Designing a minibinder for a HigA family antidote protein

The target is the addiction module antidote protein, HigA family, from Nitrospirota bacterium.

Target sequence: MVTIGHLLEHPGVILKEEFMEPLGISQSRLAREIGVSFVRINEIVRRKRGFTPDTAIRVAKYFGNTPQFWLHWQSNYDLQKTLSAHKKEYRRIPSLDHAVGQ

Starting binder: MEELMKRYEELAKKYEDLKKKVKKAKEKEKKPISFNLIESILETMEDDIKTVKKLLKEIAEDDEDKKKKVKIIKFYLNVIEKPRQNILDYLN

Folding the sequences together gives this model.
């Protein structure tokens, strides 16, 4: 059964499984070639670190896609995680029309 | 190219079918907060599908870097399928 918290994988998993592994690109090779630390790549693929704009630009340049692909995936993943964790809390926030008392 | 075009056409049709299911499900539930996430994912997916269509046209018209563009098309087609199926399963 798929829940709202499981629609997307972490973008680091997508990087590892759909980009790096099919091309035989190791974490150390990727880090060296895009000019970031091995630790940064390792934490991203292990779902411990997200994509920043800097990382998205570097990775997109290397693979030939866009920074927007990585940033939108990250944003949707963050939204998914946050909504899954706090859904009831967000339902209690009034809309502007309601908050004005109209 | 024929194989990639077939993959694109099949995925684009499945995406349009999913989009219709999401619209119908959203209307039935009066805009639940969870549909904001689903619609944001669909917007990203639609952009990716449009990018694939553009790249396929470029390859067909006389294209430098054909091998590179084929790789990029495969990346996009591969990453769309799992979220598409997950949304469909969530709605069923």
């Amino acid at each position: 059964m798929v829940t709202i918290g499981h629609l997307l994988e972490h973008p680091g998993v997508i990087l590892k499984e759909e980009f790096m592994e099919p091309l035989g690109i190791s974490q150390s090779r990727l880090a060296r070639e895009i000019g970031v630390s091995f630790v940064r790549i390792n934490e991203i693929v292990r779902r411990k670190r997200g994509f920043t704009p800097d990382t998205a630009i570097r990775v997109a340049k290397y693979f030939g896609n866009t920074p927007q692909f990585w940033l939108h995936w990250q944003s949707n993943y963050d939204l998914q995680k946050t909504l899954s964790a706090h859904k009831k809390e967000y339902r209690r926030i009034p809309s502007l029309d309601h908050a004005v008392g109209q | 190219m024929e194989e990639l075009m077939k993959r694109y056409e099949e995925l684009a049709k499945k995406y349009e079918d999913l989009k219709k299911k999401v619209k119908k499900a959203k209307e039935k539930e009066k805009k639940p907060i969870s549909f904001n996430l689903i619609e944001s994912i669909l917007e990203t997916m639609e952009d990716d599908i449009k990018t694939v269509k553009k790249l396929l046209k470029e390859i067909a018209e006389d294209d430098e870097d054909k091998k590179k563009k084929v790789k990029i098309i495969k990346f996009y087609l591969n990453v769309i399928e799992k979220p598409r199926q997950n949304i469909l399963d969530y709605l069923n």

Every structure and binding outcome described here is a computer prediction, not a measurement.

What happens when the binder takes Asp48→Ala, Ile72→Ala and Val79→Met? Asp48 grazes target Phe69, Ile72 rests on target Gly64, and Val79 sits against target Glu18, Phe69 and Trp73.

Prediction: The variant binds much more weakly. Met79 reaches target Ile14 and Phe19 but leaves Glu18, while neither alanine holds a contact. Lost packing may outweigh methionine's longer reach.

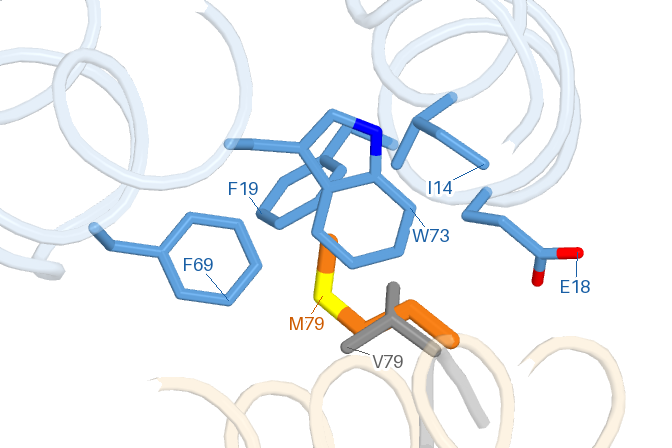
Binder Val79→Met among target Ile14, Glu18, Phe19, Phe69 and Trp73, with the old side chain gray, the new one orange and target residues blue. Here and below, any dashes link polar atoms that lie close in one sampled model; the text follows the consensus of the predictions, so the two can differ.

How about Ser40→Lys with Ile72→Ala? In the starting binder, Ser40 hydrogen-bonds to target Asn76, and Ile72 covers target Gly64.

Prediction: Affinity is far lower. Both new side chains only brush their former partners. Lysine is probably too long to reproduce serine's close hydrogen bond, and alanine too short to cover the glycine.

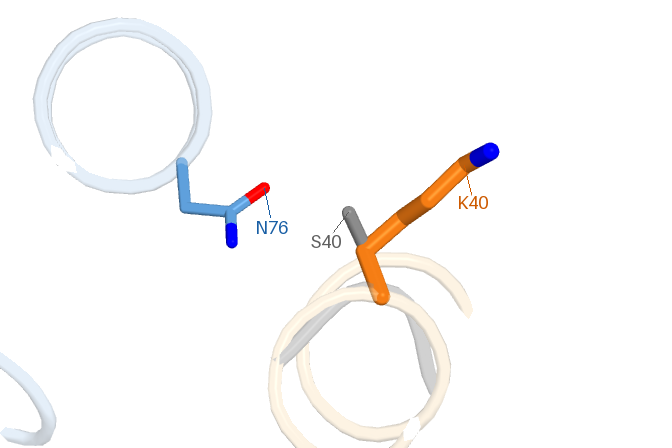
Binder Ser40→Lys beside target Asn76.

What do Asn78→Lys and Ile87→Trp do? Binder Asn78 lies just within reach of target Glu18, and binder Ile87 leans on target Leu7.

Prediction: The pair is expected to hurt badly. No reliable bound arrangement emerges, so contacts cannot explain the result, though tryptophan may be too bulky here.

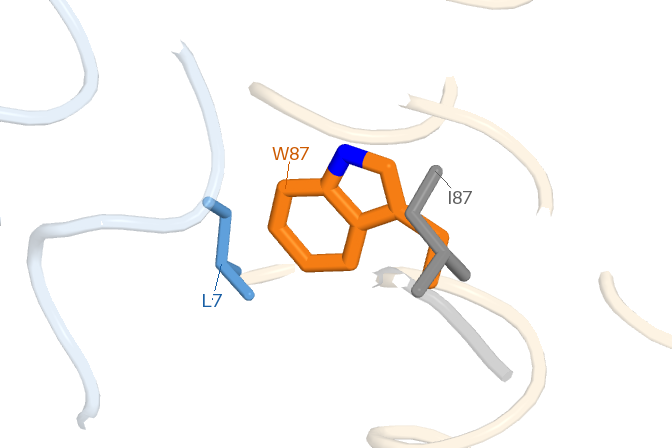
Binder Ile87→Trp beside target Leu7.

What follows from Glu64→Asp, Val79→Ile and Asn86→Val? Binder Glu64 is in a loop with no lasting target contact, and Val79 meets target Glu18, Phe69 and Trp73. Binder Asn86 touches target Leu7 and hydrogen-bonds to the backbone of His6 and Leu7.

Prediction: Binding is much weaker. Ile79 keeps the same partners, and Val86 still touches Leu7, but valine's side chain cannot form hydrogen bonds. Losing that grip on the target's backbone is the likeliest cause.

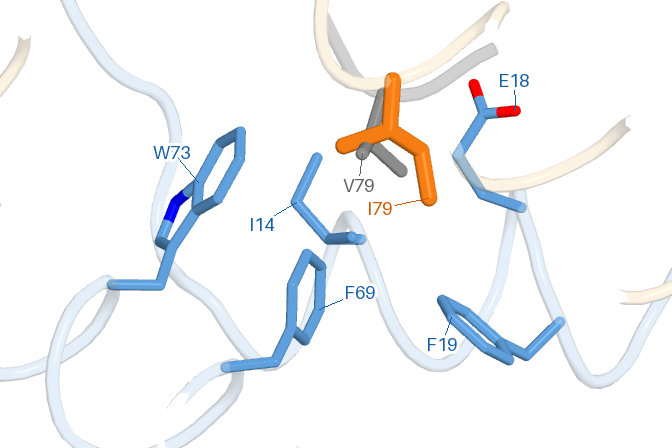
Binder Val79→Ile among target Ile14, Glu18, Phe19, Phe69 and Trp73.

Where do Ile72→Leu, Tyr76→Gln and Tyr90→Gln lead? Binder Ile72 sits on target Gly64, Tyr76 on target Asn65 and Phe69, and Tyr90 across target Val2, Thr3, Ile4 and Leu7.

Prediction: Affinity falls sharply. Leu72 shifts to target Asn65, Gln76 hardly reaches Phe69, and Gln90 makes only a backbone hydrogen bond to Thr3. Glutamine probably cannot replace the broad surface of an aromatic ring. The starting binder remains the best design so far.

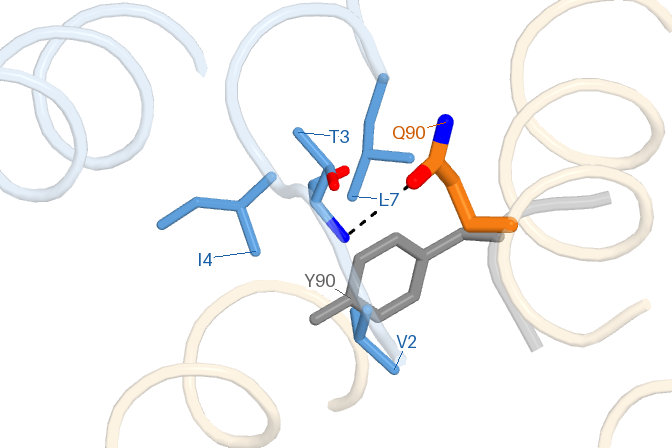
Binder Tyr90→Gln near target Val2, Thr3, Ile4 and Leu7.

What is the effect of Lys30→Asn, Lys71→Arg and Ile72→Val? Neither binder lysine has a steady partner on the target, while Ile72 contacts target Gly64.

Prediction: This variant binds more tightly and becomes the best design so far, so all three substitutions carry forward. Arg71 lies against target Leu23, Val72 keeps Gly64, and Asn30 stays out of contact. Arginine's added packing may explain the gain, though it is not tested alone.

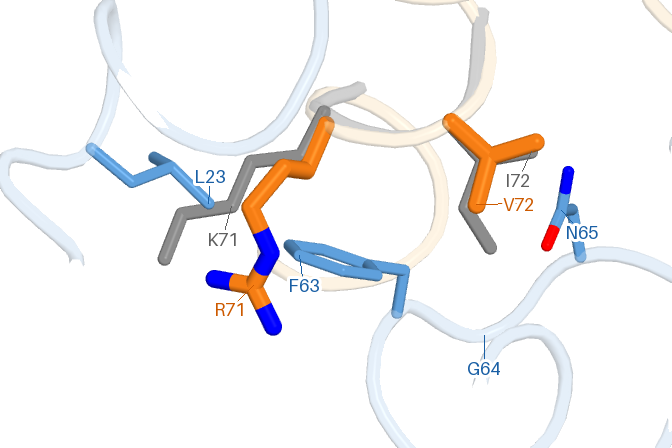
Binder Ile72→Val and Lys71→Arg near target Leu23, Phe63, Gly64 and Asn65.

How does that design respond to Ser34→Glu and Thr44→Ser? Both lie on the binder's second helix, with Ser34 against target Ile4 and Thr44 against target His72.

Prediction: Affinity is higher, and both substitutions join the best design so far. Glu34 keeps Ile4 and adds salt bridges to target Lys87 and Arg91, while Ser44 hydrogen-bonds to target Asn76. Placing a negative charge beside those positive residues plausibly helps, but the serine may share the credit.

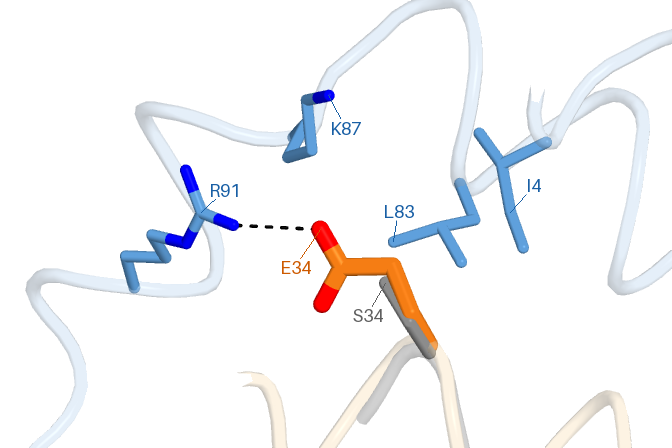
Binder Ser34→Glu near target Ile4, Leu83, Lys87 and Arg91.

What comes of Arg71→Ile, Phe75→Tyr and Ile87→Trp? On the binder's third helix, Arg71 touches target Leu23, Phe75 nestles among target Phe19, Leu23 and Phe63, and Ile87 meets target Leu7.

Prediction: The variant binds far more weakly. Ile71 and Trp87 keep their partners, but Tyr75 loses Phe63. Its hydroxyl may suit this nonpolar patch poorly, and Trp87, present in an earlier weak variant, is also a suspect.

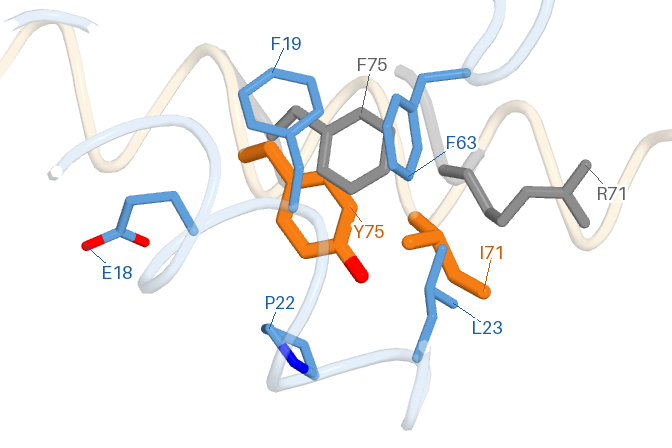
Binder Phe75→Tyr and Arg71→Ile near target Glu18, Phe19, Pro22, Leu23 and Phe63.

What about Val79→Ile, Pro83→Leu and Asp89→Glu? Binder Val79 now contacts target Ile14, Glu18, Phe69 and Trp73. Binder Pro83 sits against target Leu8 and Trp73, and Asp89 against target Val2.

Prediction: Affinity is about the same, and the substitutions are not kept. Ile79 trades Ile14 for target Phe19, Leu83 keeps proline's partners, and Glu89 reaches target Met1. Binder Asn86 loses its hydrogen bond to target His6, among other small losses, so the changes may cancel out.

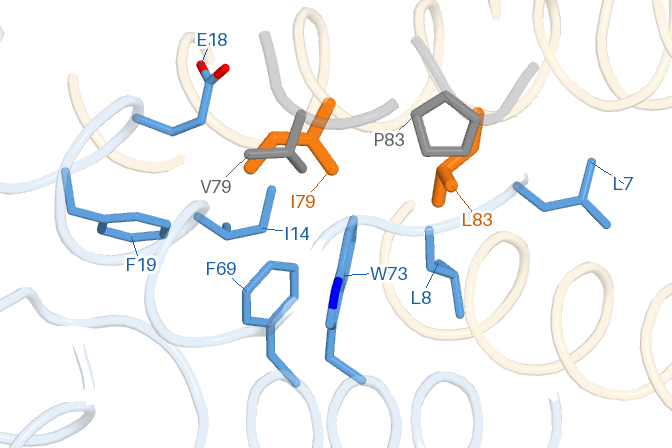
Binder Val79→Ile and Pro83→Leu near target Leu7, Leu8, Ile14, Glu18, Phe19, Phe69 and Trp73.

How do Val70→Ala and Val79→Ile fare? Binder Val70 makes no stable target contact, whereas Val79 sits among target Ile14, Glu18, Phe69 and Trp73.

Prediction: Binding is essentially unchanged, and neither is adopted. Ala70 stays clear of the target, and Ile79 keeps every partner except Ile14. The site seems to accept either branched, nonpolar side chain.

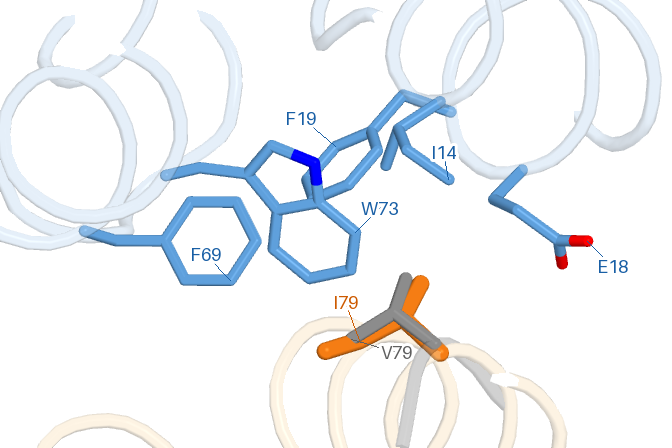
Binder Val79→Ile beside target Ile14, Glu18, Phe19, Phe69 and Trp73.

What changes with Glu34→Gln and Leu37→Asn? Binder Glu34 touches target Ile4 and pairs with target Lys87 and Arg91. Binder Leu37 fits among target Ile4, Leu79, Gln80 and Leu83.

Prediction: These substitutions are expected to hurt. Uncharged Gln34 loses the salt bridges, and Asn37 no longer reaches Ile4. Both the missing charge and a polar group in mostly greasy surroundings could contribute.

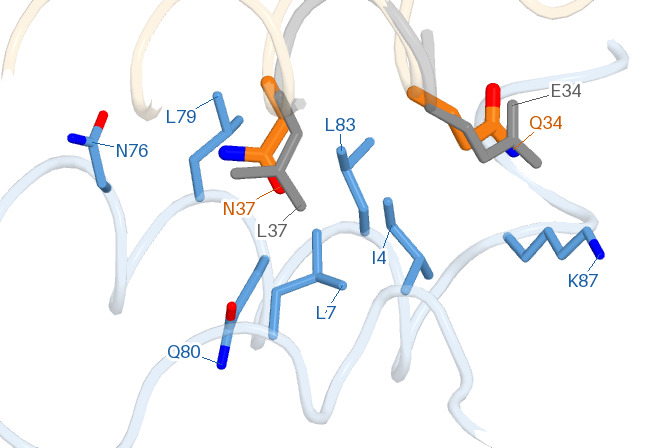
Binder Leu37→Asn and Glu34→Gln near target Ile4, Leu7, Asn76, Leu79, Gln80, Leu83 and Lys87.

What results from Leu37→Ile, Ile41→Lys and Phe75→Gln? Binder Leu37 contacts target Ile4, Leu79, Gln80 and Leu83, and Ile41 meets target Leu7, Leu8 and Asn76. Binder Phe75 covers target Phe19, Leu23 and Phe63.

Prediction: Affinity is much lower. Ile37 loses Ile4 and Gln80, and Gln75 retains only Phe19. Lys41 adds a hydrogen bond to the backbone of target Asn76, but putting a charge among leucines is probably costly.

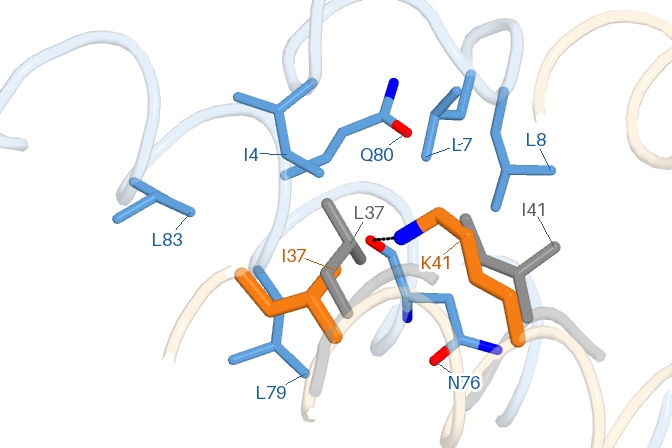
Binder Leu37→Ile and Ile41→Lys near target Ile4, Leu7, Leu8, Asn76, Leu79, Gln80 and Leu83.

What do Ile33→Leu and Val79→Ile bring? Binder Ile33 rests on target Leu83, Tyr90 and Arg91, and Val79 on target Ile14, Glu18, Phe69 and Trp73.

Prediction: The variant binds about as tightly as the best design so far, which stays in place. Leu33 gives up Arg91 and Ile79 gives up Ile14, but both preserve the remaining packing, which appears to be enough.

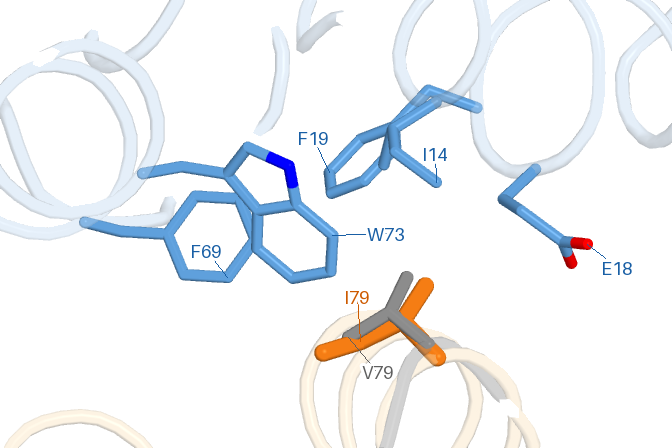
Binder Val79→Ile with target Ile14, Glu18, Phe19, Phe69 and Trp73.

How does the binder take Glu34→Asn, Val79→Lys and Asn86→Val? Glu34 forms salt bridges with target Lys87 and Arg91, Val79 lies against target Phe69, Trp73 and their neighbors, and Asn86 hydrogen-bonds to the backbone of target His6 and Leu7.

Prediction: Binding weakens greatly, and the binder finds no dependable position on the target. There are no contacts to interpret, though each substitution removes chemistry that suited its site.

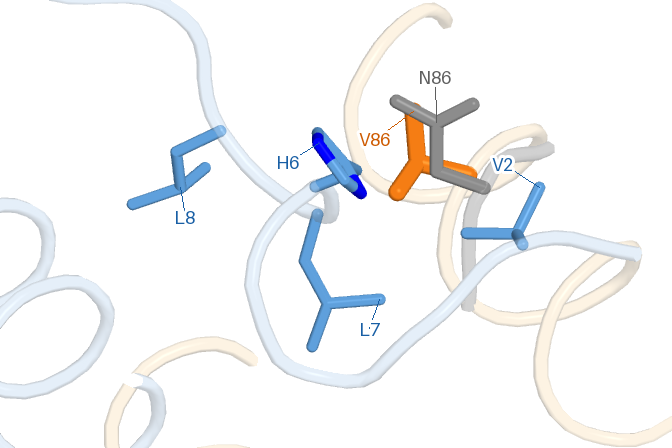
Binder Asn86→Val near target Val2, His6, Leu7 and Leu8, with the variant overlaid on the earlier design's pose.

What happens with Leu37→Phe and Ile41→Ser? Binder Leu37 touches target Ile4, Leu79, Gln80 and Leu83. One helical turn along, Ile41 touches target Leu7, Leu8 and Asn76.

Prediction: Affinity is lower. Phe37 leaves Leu83 and spreads onto Ile41's former partners, while Ser41 only skims Leu8 and Asn76. The ring apparently does not make up for the isoleucine, and may itself fit less well than leucine.

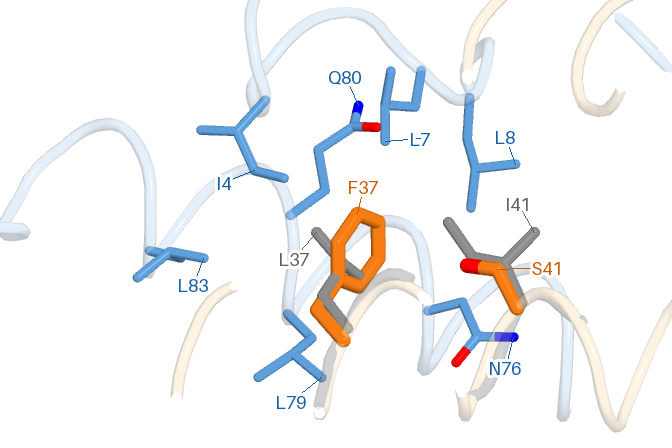
Binder Leu37→Phe and Ile41→Ser near target Ile4, Leu7, Leu8, Asn76, Leu79, Gln80 and Leu83.

What is the outcome of Pro83→Ala, Ile87→Val and Tyr90→Arg? Binder Pro83 contacts target Leu8 and Trp73, Ile87 contacts target Leu7, and Tyr90 spans target Val2, Thr3, Ile4 and Leu7.

Prediction: The variant binds much more weakly. Ala83 and Val87 fall out of contact, and Arg90 instead hydrogen-bonds to target Gln80. Binder Glu34, Leu37 and Ile38 all lose target Ile4 too, suggesting that the packing around the target's N-terminal segment comes undone.

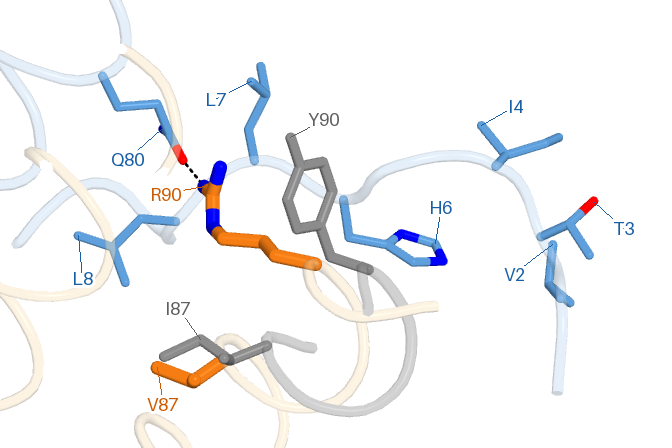
Binder Tyr90→Arg and Ile87→Val near target Val2, Thr3, Ile4, His6, Leu7, Leu8 and Gln80.

How do Glu34→Asp, Leu37→Lys and Tyr90→Arg play out? All three original binder residues touch target Ile4. Glu34 also pairs with target Lys87 and Arg91, Leu37 reaches target Leu79, Gln80 and Leu83, and Tyr90 covers target Val2, Thr3 and Leu7.

Prediction: Affinity drops steeply, with no trustworthy complex to inspect. One plausible reason is that positive charges replace the nonpolar surfaces around Ile4.

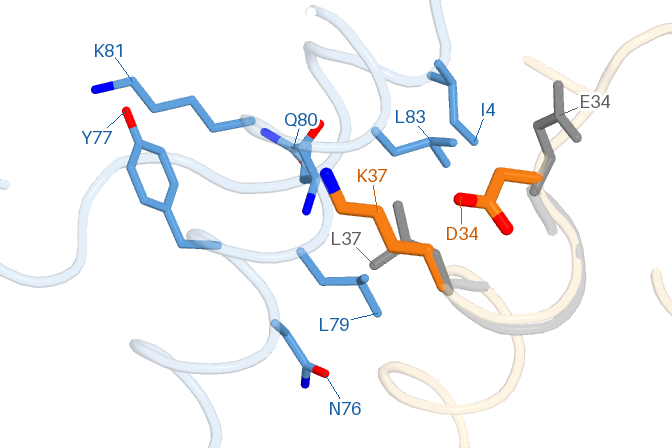
Binder Leu37→Lys and Glu34→Asp near target Ile4, Asn76, Leu79, Gln80 and Leu83, with the variant overlaid on the earlier design's pose.

What do Val72→Tyr, Asn78→Arg and Val79→His do? Binder Val72 rests on target Gly64, Asn78 grazes target Glu18, and Val79 contacts target Ile14, Glu18, Phe69 and Trp73.

Prediction: They are expected to hurt considerably. Tyr72 hydrogen-bonds to the backbone of target Phe63 and Arg78 forms a salt bridge with Glu18, but His79 loses Ile14 and Glu18. The new polar links may not repay the disturbed packing.

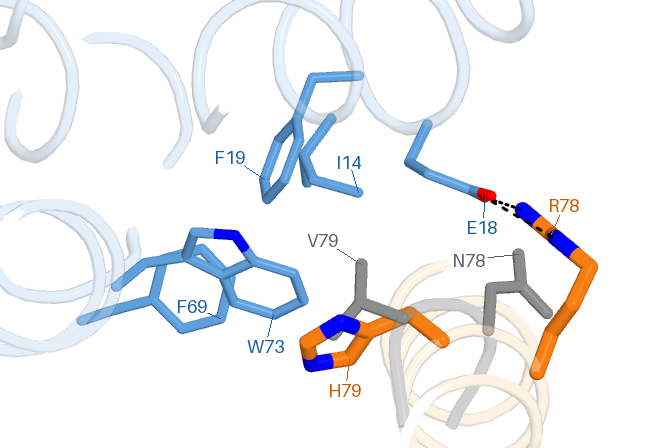
Binder Val79→His and Asn78→Arg near target Ile14, Glu18, Phe19, Phe69 and Trp73.

What about Leu37→Phe, Ser44→Thr and Arg71→Lys? Binder Leu37 sits among target Ile4, Leu79, Gln80 and Leu83, Ser44 hydrogen-bonds to target Asn76, and Arg71 lies against target Leu23.

Prediction: Binding is weaker. Phe37 adds target Leu7 and Asn76, and Lys71 still meets Leu23, but Thr44 exchanges the hydrogen bond for contact with target His72. That loss, or crowding by the ring, could be responsible.

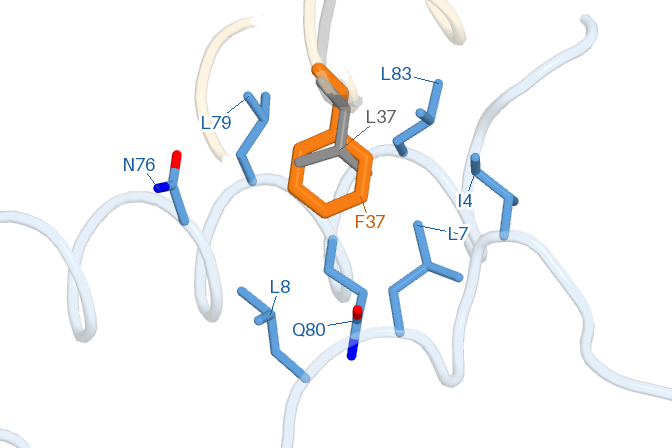
Binder Leu37→Phe among target Ile4, Leu7, Leu8, Asn76, Leu79, Gln80 and Leu83.

The best design overall carries Lys30→Asn, Ser34→Glu, Thr44→Ser, Lys71→Arg and Ile72→Val. It is predicted to bind more tightly than the starting binder, with a confidently modelled interface.

Final binder: MEELMKRYEELAKKYEDLKKKVKKAKEKENKPIEFNLIESILESMEDDIKTVKKLLKEIAEDDEDKKKKVRVIKFYLNVIEKPRQNILDYLN

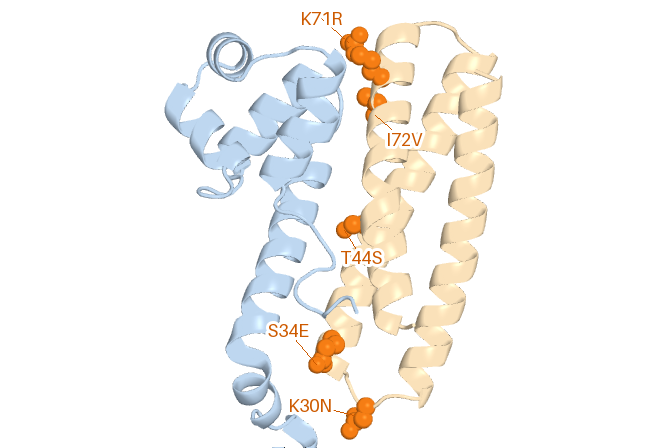
The whole final complex, with the target pale blue, the binder pale orange and side chains that differ from the start as orange spheres.

For this target, the predictions favor nonpolar packing from two binder helices, though substitutions tested in groups leave individual effects uncertain. Binder Leu37, Ile41, Ile87 and Tyr90 cover the patch formed by target Ile4, Leu7 and Leu8. Binder Phe75, Tyr76 and Val79 cover the aromatic region around target Phe19, Phe63, Phe69 and Trp73, flanked by compact Val72 and by Arg71. Leucine appears acceptable at binder positions 33 and 83, and isoleucine at 79.

The favored polar groups are specific: binder Glu34 facing target Lys87 and Arg91, serines at 40 and 44 for target Asn76, and Asn86 for the backbone of target His6 and Leu7. The predictions argue against charged or polar replacements at binder positions 37, 41, 75 and 79, alanine at 72, tryptophan at 87, and giving up either interface tyrosine.